The target is N-(5'-phosphoribosyl)anthranilate isomerase from Sinorhizobium fredii: MKMDVKICGLKTAEAVEHAVSLGASHTGFIFFPKSPRNIEPDDAGRLAERIRGRAKIVAVTVDADNDDLDEIVSALKPDILQLHGGEDPERVLTVKAIYGLPVMKALSIREASDLDRIDPYLGIVDRFLFDAKPPAGSELPGGNGVSFDWRLLDALDGSVDYMLSGGLNAENIGEALALTGARAVDTSSGVESAPGVKDLKLMDAFFDAVRRAEAVRPRSGSKT

The starting design is a 64-residue minibinder: ERREYIKMFLEYLKKEVKDDPESRKEAERLMKKLERMDDDEYELAKEVARLKDRFKRKIRRRRR

In silico complex, binder last:
């Protein structure tokens, strides 16, 4: 089974091309002004055209309204909408119906009870993204560079389709994949030299580590 | 596919609005429109979203 690898928070042609050349299955563009990874819709659209058809193009938003989504979808023409805010199941259904796009719903995890939040979305979202809960006082729902105890995911039904996220980098991805049954991973800050600034060597290292873990997939943490 | 997403949304709403005759009747009308092959799916999705919004406002007012 080949791992899906998403590189999120892309803002430059160099970073986008490099991620795709390394085999990224998904490229993420963030539309959230408070994020250092924020990009203007037209700029993201120009970057997406360089790689269209080579990787899935993901628009990442946080509690965006329909006016915002209209602009983003028109400019970027994404393959997937990633809803990373407090969007409830009715909002997910609305977005899917209006835009005709699959939705990945991000849920913030710190403790086992956070996984109870999955249930209302079952049968509604196309894939979950499990991210670490933000540190106290942070205005950023994701991209804070923190991780959660991946063993918490042992409680998941094997049919739940998810992308593992939250502080993933070349140093910890091997353990994350050893402890989980994840078939898709997401990183943003873990391949950056500074917030919002992708580092090509860190991307190289991340993909190398994913490939090594993929090749030997350890027993511990695997439920599939 | 958008048609399948609209259907999912309507089926969800039918459960939510089942005890409100006005909203239930509109949901059934929209389901019939969905079954037509030549409907404008974008506009139909917006009609379904408006039904949700009207029902939510109706419930909010009753609780106050």
């Amino acid at each position: 089974m080949k791992m899906d690898v998403k590189i999120c928070g892309l803002k430059t042609a160099e970073a986008v091309e490099h991620a795709v050349s390394l085999g990224a299955s998904h490229t993420g563009f963030i539309f959230f002004p408070k994020s250092p990874r924020n990009i203007e819709p037209d700029d993201a659209g120009r970057l997406a055209e360089r790689i269209r058809g080579r990787a899935k193009i993901v628009a990442v938003t946080v509690d965006a309204d329909n006016d915002d989504l209209d602009e983003i979808v028109s400019a970027l023409k994404p393959d997937i909408l990633q809803l990373h805010g407090g969007e409830d199941p009715e909002r997910v259904l609305t977005v899917k119906a209006i835009y005709g796009l699959p939705v990945m719903k991000a849920l913030s995890i710190r403790e086992a009870s956070d996984l109870d939040r999955i249930d209302p979305y079952l049968g509604i979202v196309d894939r979950f993204l499990f991210d670490a809960k933000p540190p106290a006082g942070s205005e950023l729902p994701g991209g804070n560079g923190v991780s959660f105890d991946w063993r918490l995911l042992d409680a998941l039904d094997g049919s739940v389709d998810y992308m593992l996220s939250g502080g993933l980098n070349a140093e910890n991805i091997g353990e994350a994949l050893a402890l989980t049954g994840a078939r898709a991973v997401d990183t943003s800050s873990g391949v950056e030299s500074a917030p919002g600034v992708k580092d090509l060597k860190l991307m190289d290292a991340f993909f190398d580590a994913v490939r090594r873990a993929e090749a030997v997939r350890p027993r511990s943490g695997s439920k599939t | 596919e958008r048609r399948e997403y609209i259907k999912m949304f309507l089926e969800y709403l039918k459960k939510e609005v089942k005890d409100d005759p006005e909203s239930r009747k509109e949901a059934e009308r929209l389901m019939k429109k969905l079954e037509r092959m030549d409907d404008d799916e974008y506009e139909l999705a917006k009609e379904v979203a408006r039904l949700k919004d009207r029902f939510k406002r109706k419930i909010r007012r009753r609780r106050r």

Every structure and binding outcome here is a computational prediction, with no assay behind it.

The site centres on a target helix running from charged E90 and R91, through L93 and T94, to A97, I98 and Y99. A loop follows at G100, and polar N66 and D70 lie nearby. The binder's first helix lays R2, Y5, I6, M8, F9 and Y12 along this surface, while its third helix contributes Y42, A45, K52 and K56. Each candidate is made from the running best and compared with it.

Is the variant with K46R, A49E and K52L a weaker or stronger partner for the target? Much stronger, the prediction says, and it becomes the running best. Binder A49 only grazes the target, whereas E49 forms a salt bridge with target R91, hydrogen-bonds to N66 and rests against T94. Binder R46 reaches target I98, and L52 stays beside E90 while giving up the lysine's hydrogen bond to T94. Binder Y42 also gains a hydrogen bond to target D70. The glutamate's new partners look helpful, but the three swaps share the credit.

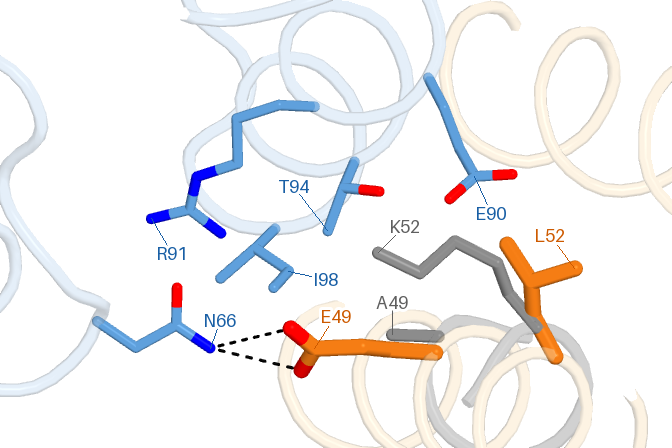
A49E and K52L, with old side chains in gray, new ones in orange, and target N66, E90, R91, T94 and I98 in blue. Here and below, any dashes link polar atoms that lie close in one sampled model; only those that persist from model to model count as bonds in the text.

How do M8G, Y42R and A45Y affect affinity for the target? Predicted affinity falls sharply, and the swaps are dropped. In the running best, binder M8 covers target L93, Y42 meets D70 and I98, and A45 sits against A97 and I98. The candidate cannot be placed reliably on the target. Lost packing and crowding at position 45 are both plausible causes.

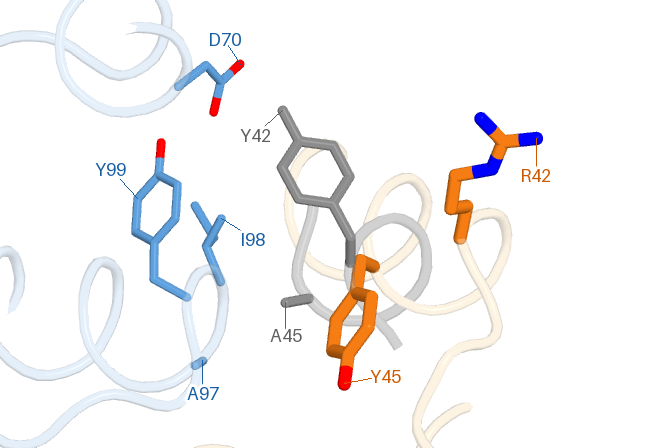
A45Y and Y42R with target D70, A97, I98 and Y99.

Does A45I reduce binding to the target? Yes, modelled binding drops a long way, so alanine stays. Isoleucine touches the same target residues, A97 and I98, but over on the first helix, binder R2 leaves target Y99 and G100 for the backbone of A97 and I98. The branched side chain may be too bulky for this spot, changing how the binder sits.

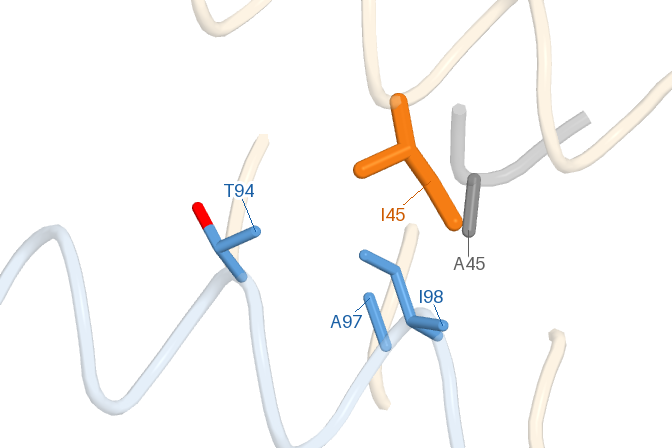
A45I beside target T94, A97 and I98.

What does R2L do to the interaction with the target? It is predicted to loosen it greatly, and the swap is discarded. Binder R2 hydrogen-bonds to the backbone of target Y99 and lies against Y99 and G100, where the helix ends. With leucine, no dependable bound arrangement emerges. Helix ends expose backbone carbonyls, and leucine's side chain has no hydrogen bond to offer them, which may be the trouble.

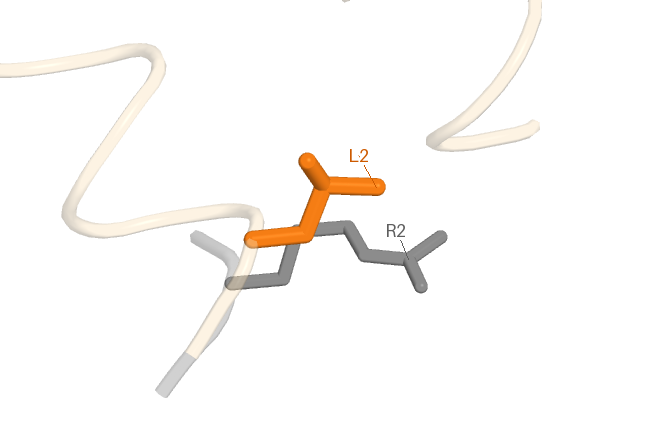
R2L, with the old binder laid onto the new pose and no target residue near enough to draw.

What happens to binding when the binder carries D39V? Computed binding improves, and V39 joins the running best. This position is in a binder loop, and neither side chain has a lasting contact with the target. The only contact change is that binder R2 stops leaning on target Y99, while keeping its hydrogen bond. The swap removes a negative charge, but the contacts don't explain the gain.

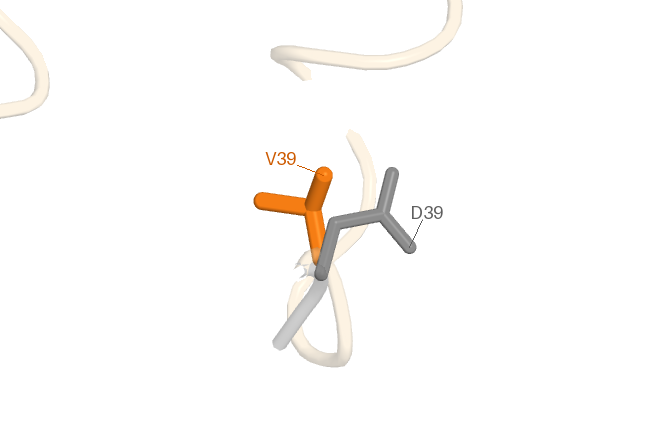
D39V, with no target residue close enough to show.

Is R46Y something I'd regret ordering, binding-wise? Not really; predicted binding is about unchanged, and R46 stays. Tyrosine lies against target I98 just as arginine does, suggesting that either a ring or a long aliphatic stem can cover it. Binder R2 shifts its hydrogen bond to the backbone of target A97 and leaves G100, and binder F9 loses touch with A97, at no apparent net cost.

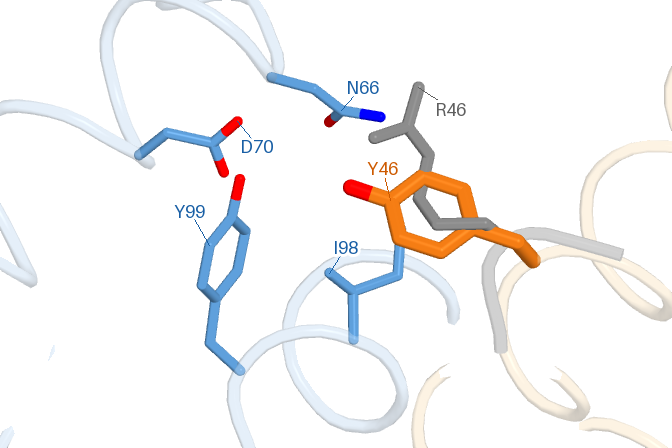
R46Y with target N66, D70, I98 and Y99.

Do I6V, R46K and E49A make a weaker or stronger partner? Weaker, it appears from the modelling, so none is kept. Binder V6 still touches target A97, and K46 still touches I98. Alanine at 49, however, gives up the links to target R91 and N66 and only brushes T94, and binder Y42 loses its hydrogen bond to target D70. Removing the glutamate is the likeliest cause, though this candidate doesn't isolate it.

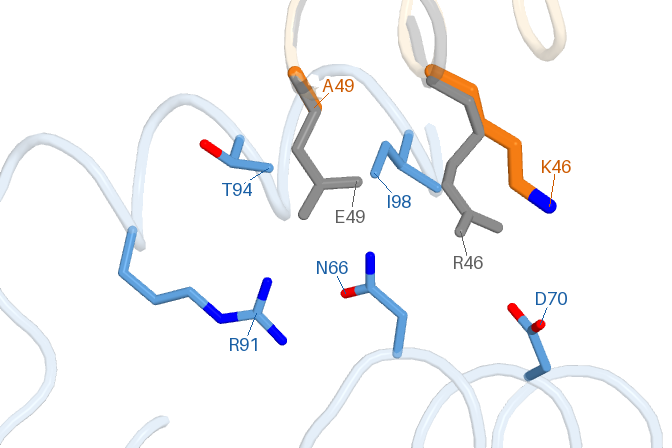
E49A and R46K with target N66, D70, R91, T94 and I98.

What is the effect of Y42M on affinity? The prediction shows none to speak of, and Y42 remains. Methionine cannot keep tyrosine's hydrogen bond to target D70, but it holds the I98 contact and adds Y99. Meanwhile, binder R46 forms a salt bridge with D70, so the gains may offset the loss.

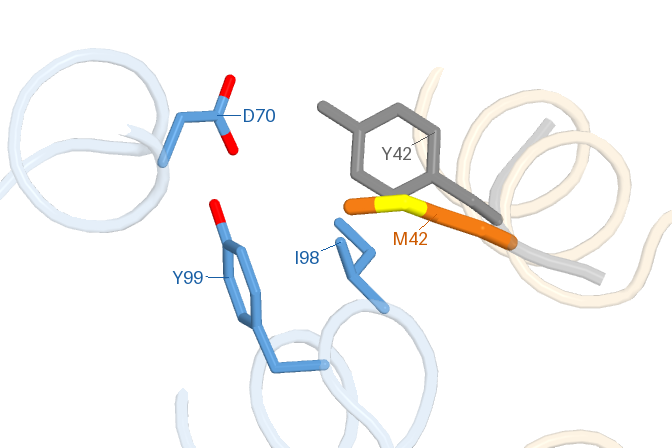
Y42M next to target D70, I98 and Y99.

Does R2W reduce binding? Yes, the predicted loss is large, and arginine is retained. Binder R2 engages the backbone of target Y99 and touches G100, whereas the tryptophan candidate has no trustworthy placement. Tryptophan does have a hydrogen-bond donor, so a donor alone seems insufficient. Its large, mostly nonpolar ring system may fit this helix end poorly.

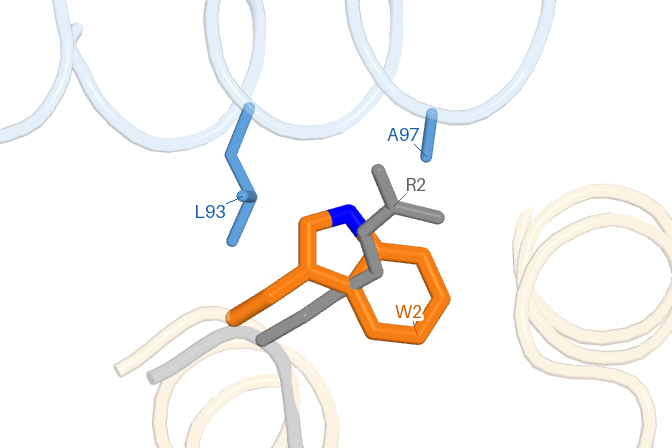
R2W with target L93 and A97, the old binder laid onto the new pose.

What does A45G do to the interaction? It loosens the modelled interaction, so A45 stays. Alanine's methyl group nestles against target A97 and I98, and glycine hardly reaches either. New contacts from binder R2 to target Y99 and from binder E49 to target I98 don't make up the difference. Glycine probably leaves a gap, and it may also make the binder helix less stable.

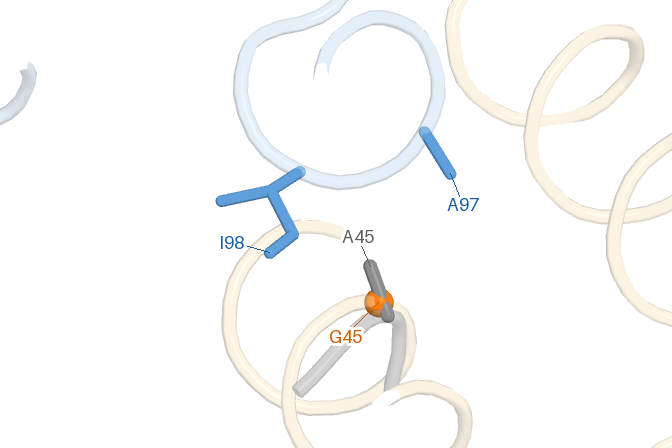
A45G facing target A97 and I98.

What happens to binding with Y5G, R46H and L52N together? It is expected to deteriorate badly, and the running best stands. Binder Y5 spreads over target K96, G100 and L101, while glycine only skims L93, K96 and A97. Binder H46 and N52 keep their predecessors' contacts with target I98 and E90, but binder R2 loses its hold on Y99 and G100. The missing ring is the natural suspect, although the other swaps may contribute.

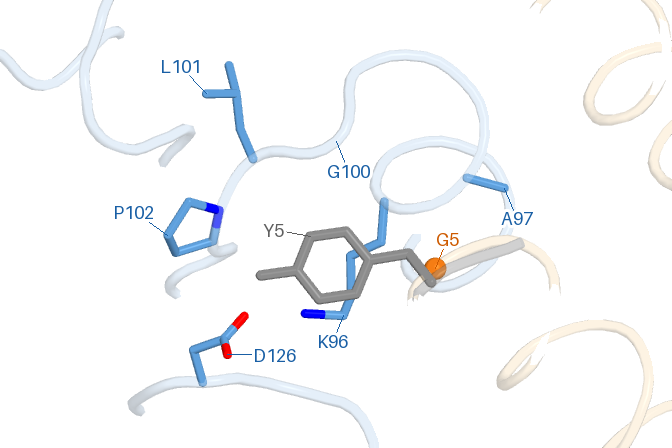
Y5G with target K96, A97, G100, L101, P102 and D126.

Would I regret ordering Y42F? Not really; computed binding is about level, and the running best keeps tyrosine. Removing the hydroxyl removes the hydrogen bond to target D70, while the ring still covers I98. Together with the methionine result, this suggests that the bond is dispensable when a hydrophobic side chain remains.

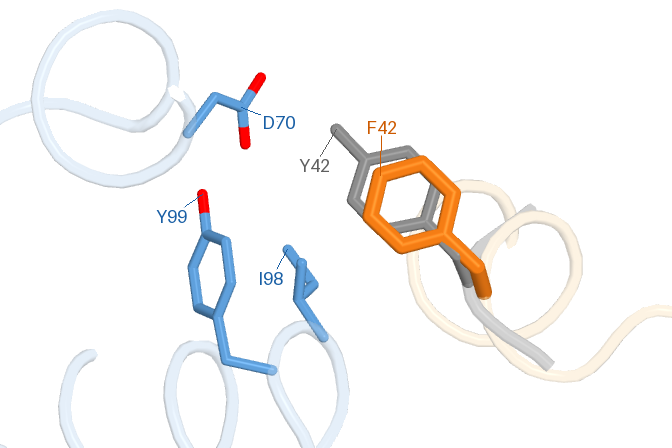
Y42F alongside target D70, I98 and Y99.

Is the F9Y variant a weaker or stronger partner? Slightly stronger, by prediction, and it becomes the running best. The ring keeps its contacts with target L93, T94 and A97, and the added hydroxyl hydrogen-bonds to T94. Threonine offers both a methyl and a hydroxyl, so tyrosine plausibly suits its mixed character a little better.

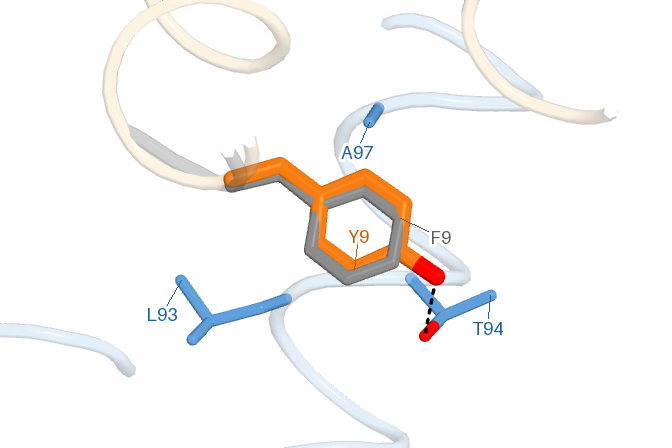
F9Y against target L93, T94 and A97.

How does M8Q affect affinity? There is no discernible predicted effect, so M8 stays. Glutamine lies on target L93 as methionine does and adds a hydrogen bond to the backbone of G123. That bond may only repay the cost of taking an amide partly out of water.

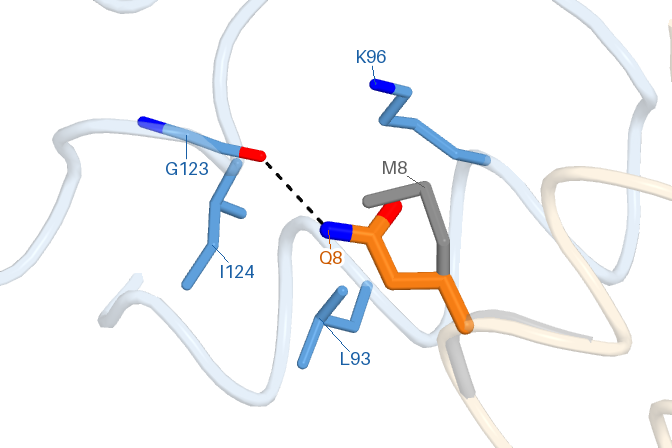
M8Q with target L93, K96, G123 and I124.

Does R2H reduce binding to the target? No, it slightly increases predicted binding, and the swap is kept. In place of arginine's hydrogen bond to the backbone of target Y99, histidine bonds to the backbone of A97, I98 and G100 while resting against Y99 and G100. A compact polar ring seems to fit the end of this helix well.

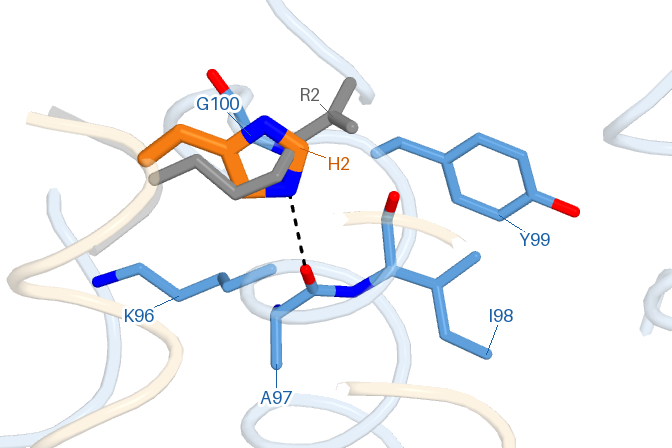
R2H among target K96, A97, I98, Y99 and G100.

The best design overall carries R2H, F9Y, D39V, K46R, A49E and K52L, and is predicted to bind far better than the start, with a confidently modelled interface: EHREYIKMYLEYLKKEVKDDPESRKEAERLMKKLERMDVDEYELAREVERLLDRFKRKIRRRRR

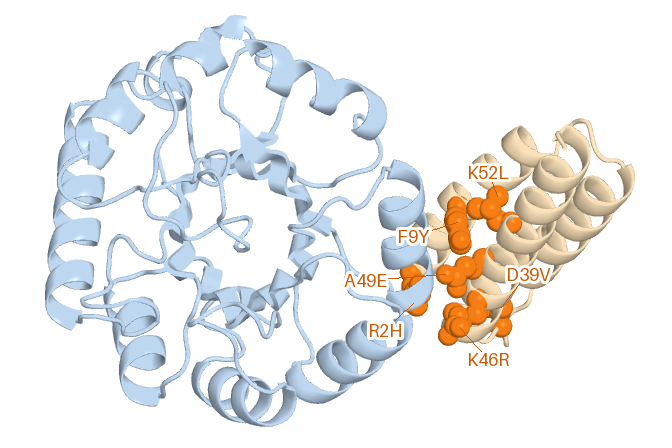
The final complex, with the target in pale blue, the binder in pale orange and side chains that differ from the start as orange spheres.

The predictions favor a binder that covers target L93, A97 and I98 closely and meets the polar groups around them. On the binder's first helix, that means histidine or arginine at 2 for the target backbone, tyrosine retained at 5 beside the target loop, and an aromatic ring at 9, with a slight preference for tyrosine. On the third helix, it means alanine at 45 and probably glutamate at 49, facing target R91 and N66. Binder Y12, L52 and K56 surround target E90, though their individual worth is untested, and valine at 39 helps for no visible reason.

Binder positions 8, 42 and 46 tolerate substitutes that preserve their packing, and an extra hydrogen bond there need not pay. The predictions argue against leucine or tryptophan at 2, against either adding bulk or removing the methyl at 45, and, less certainly, against stripping back the side chains at 5 and 49.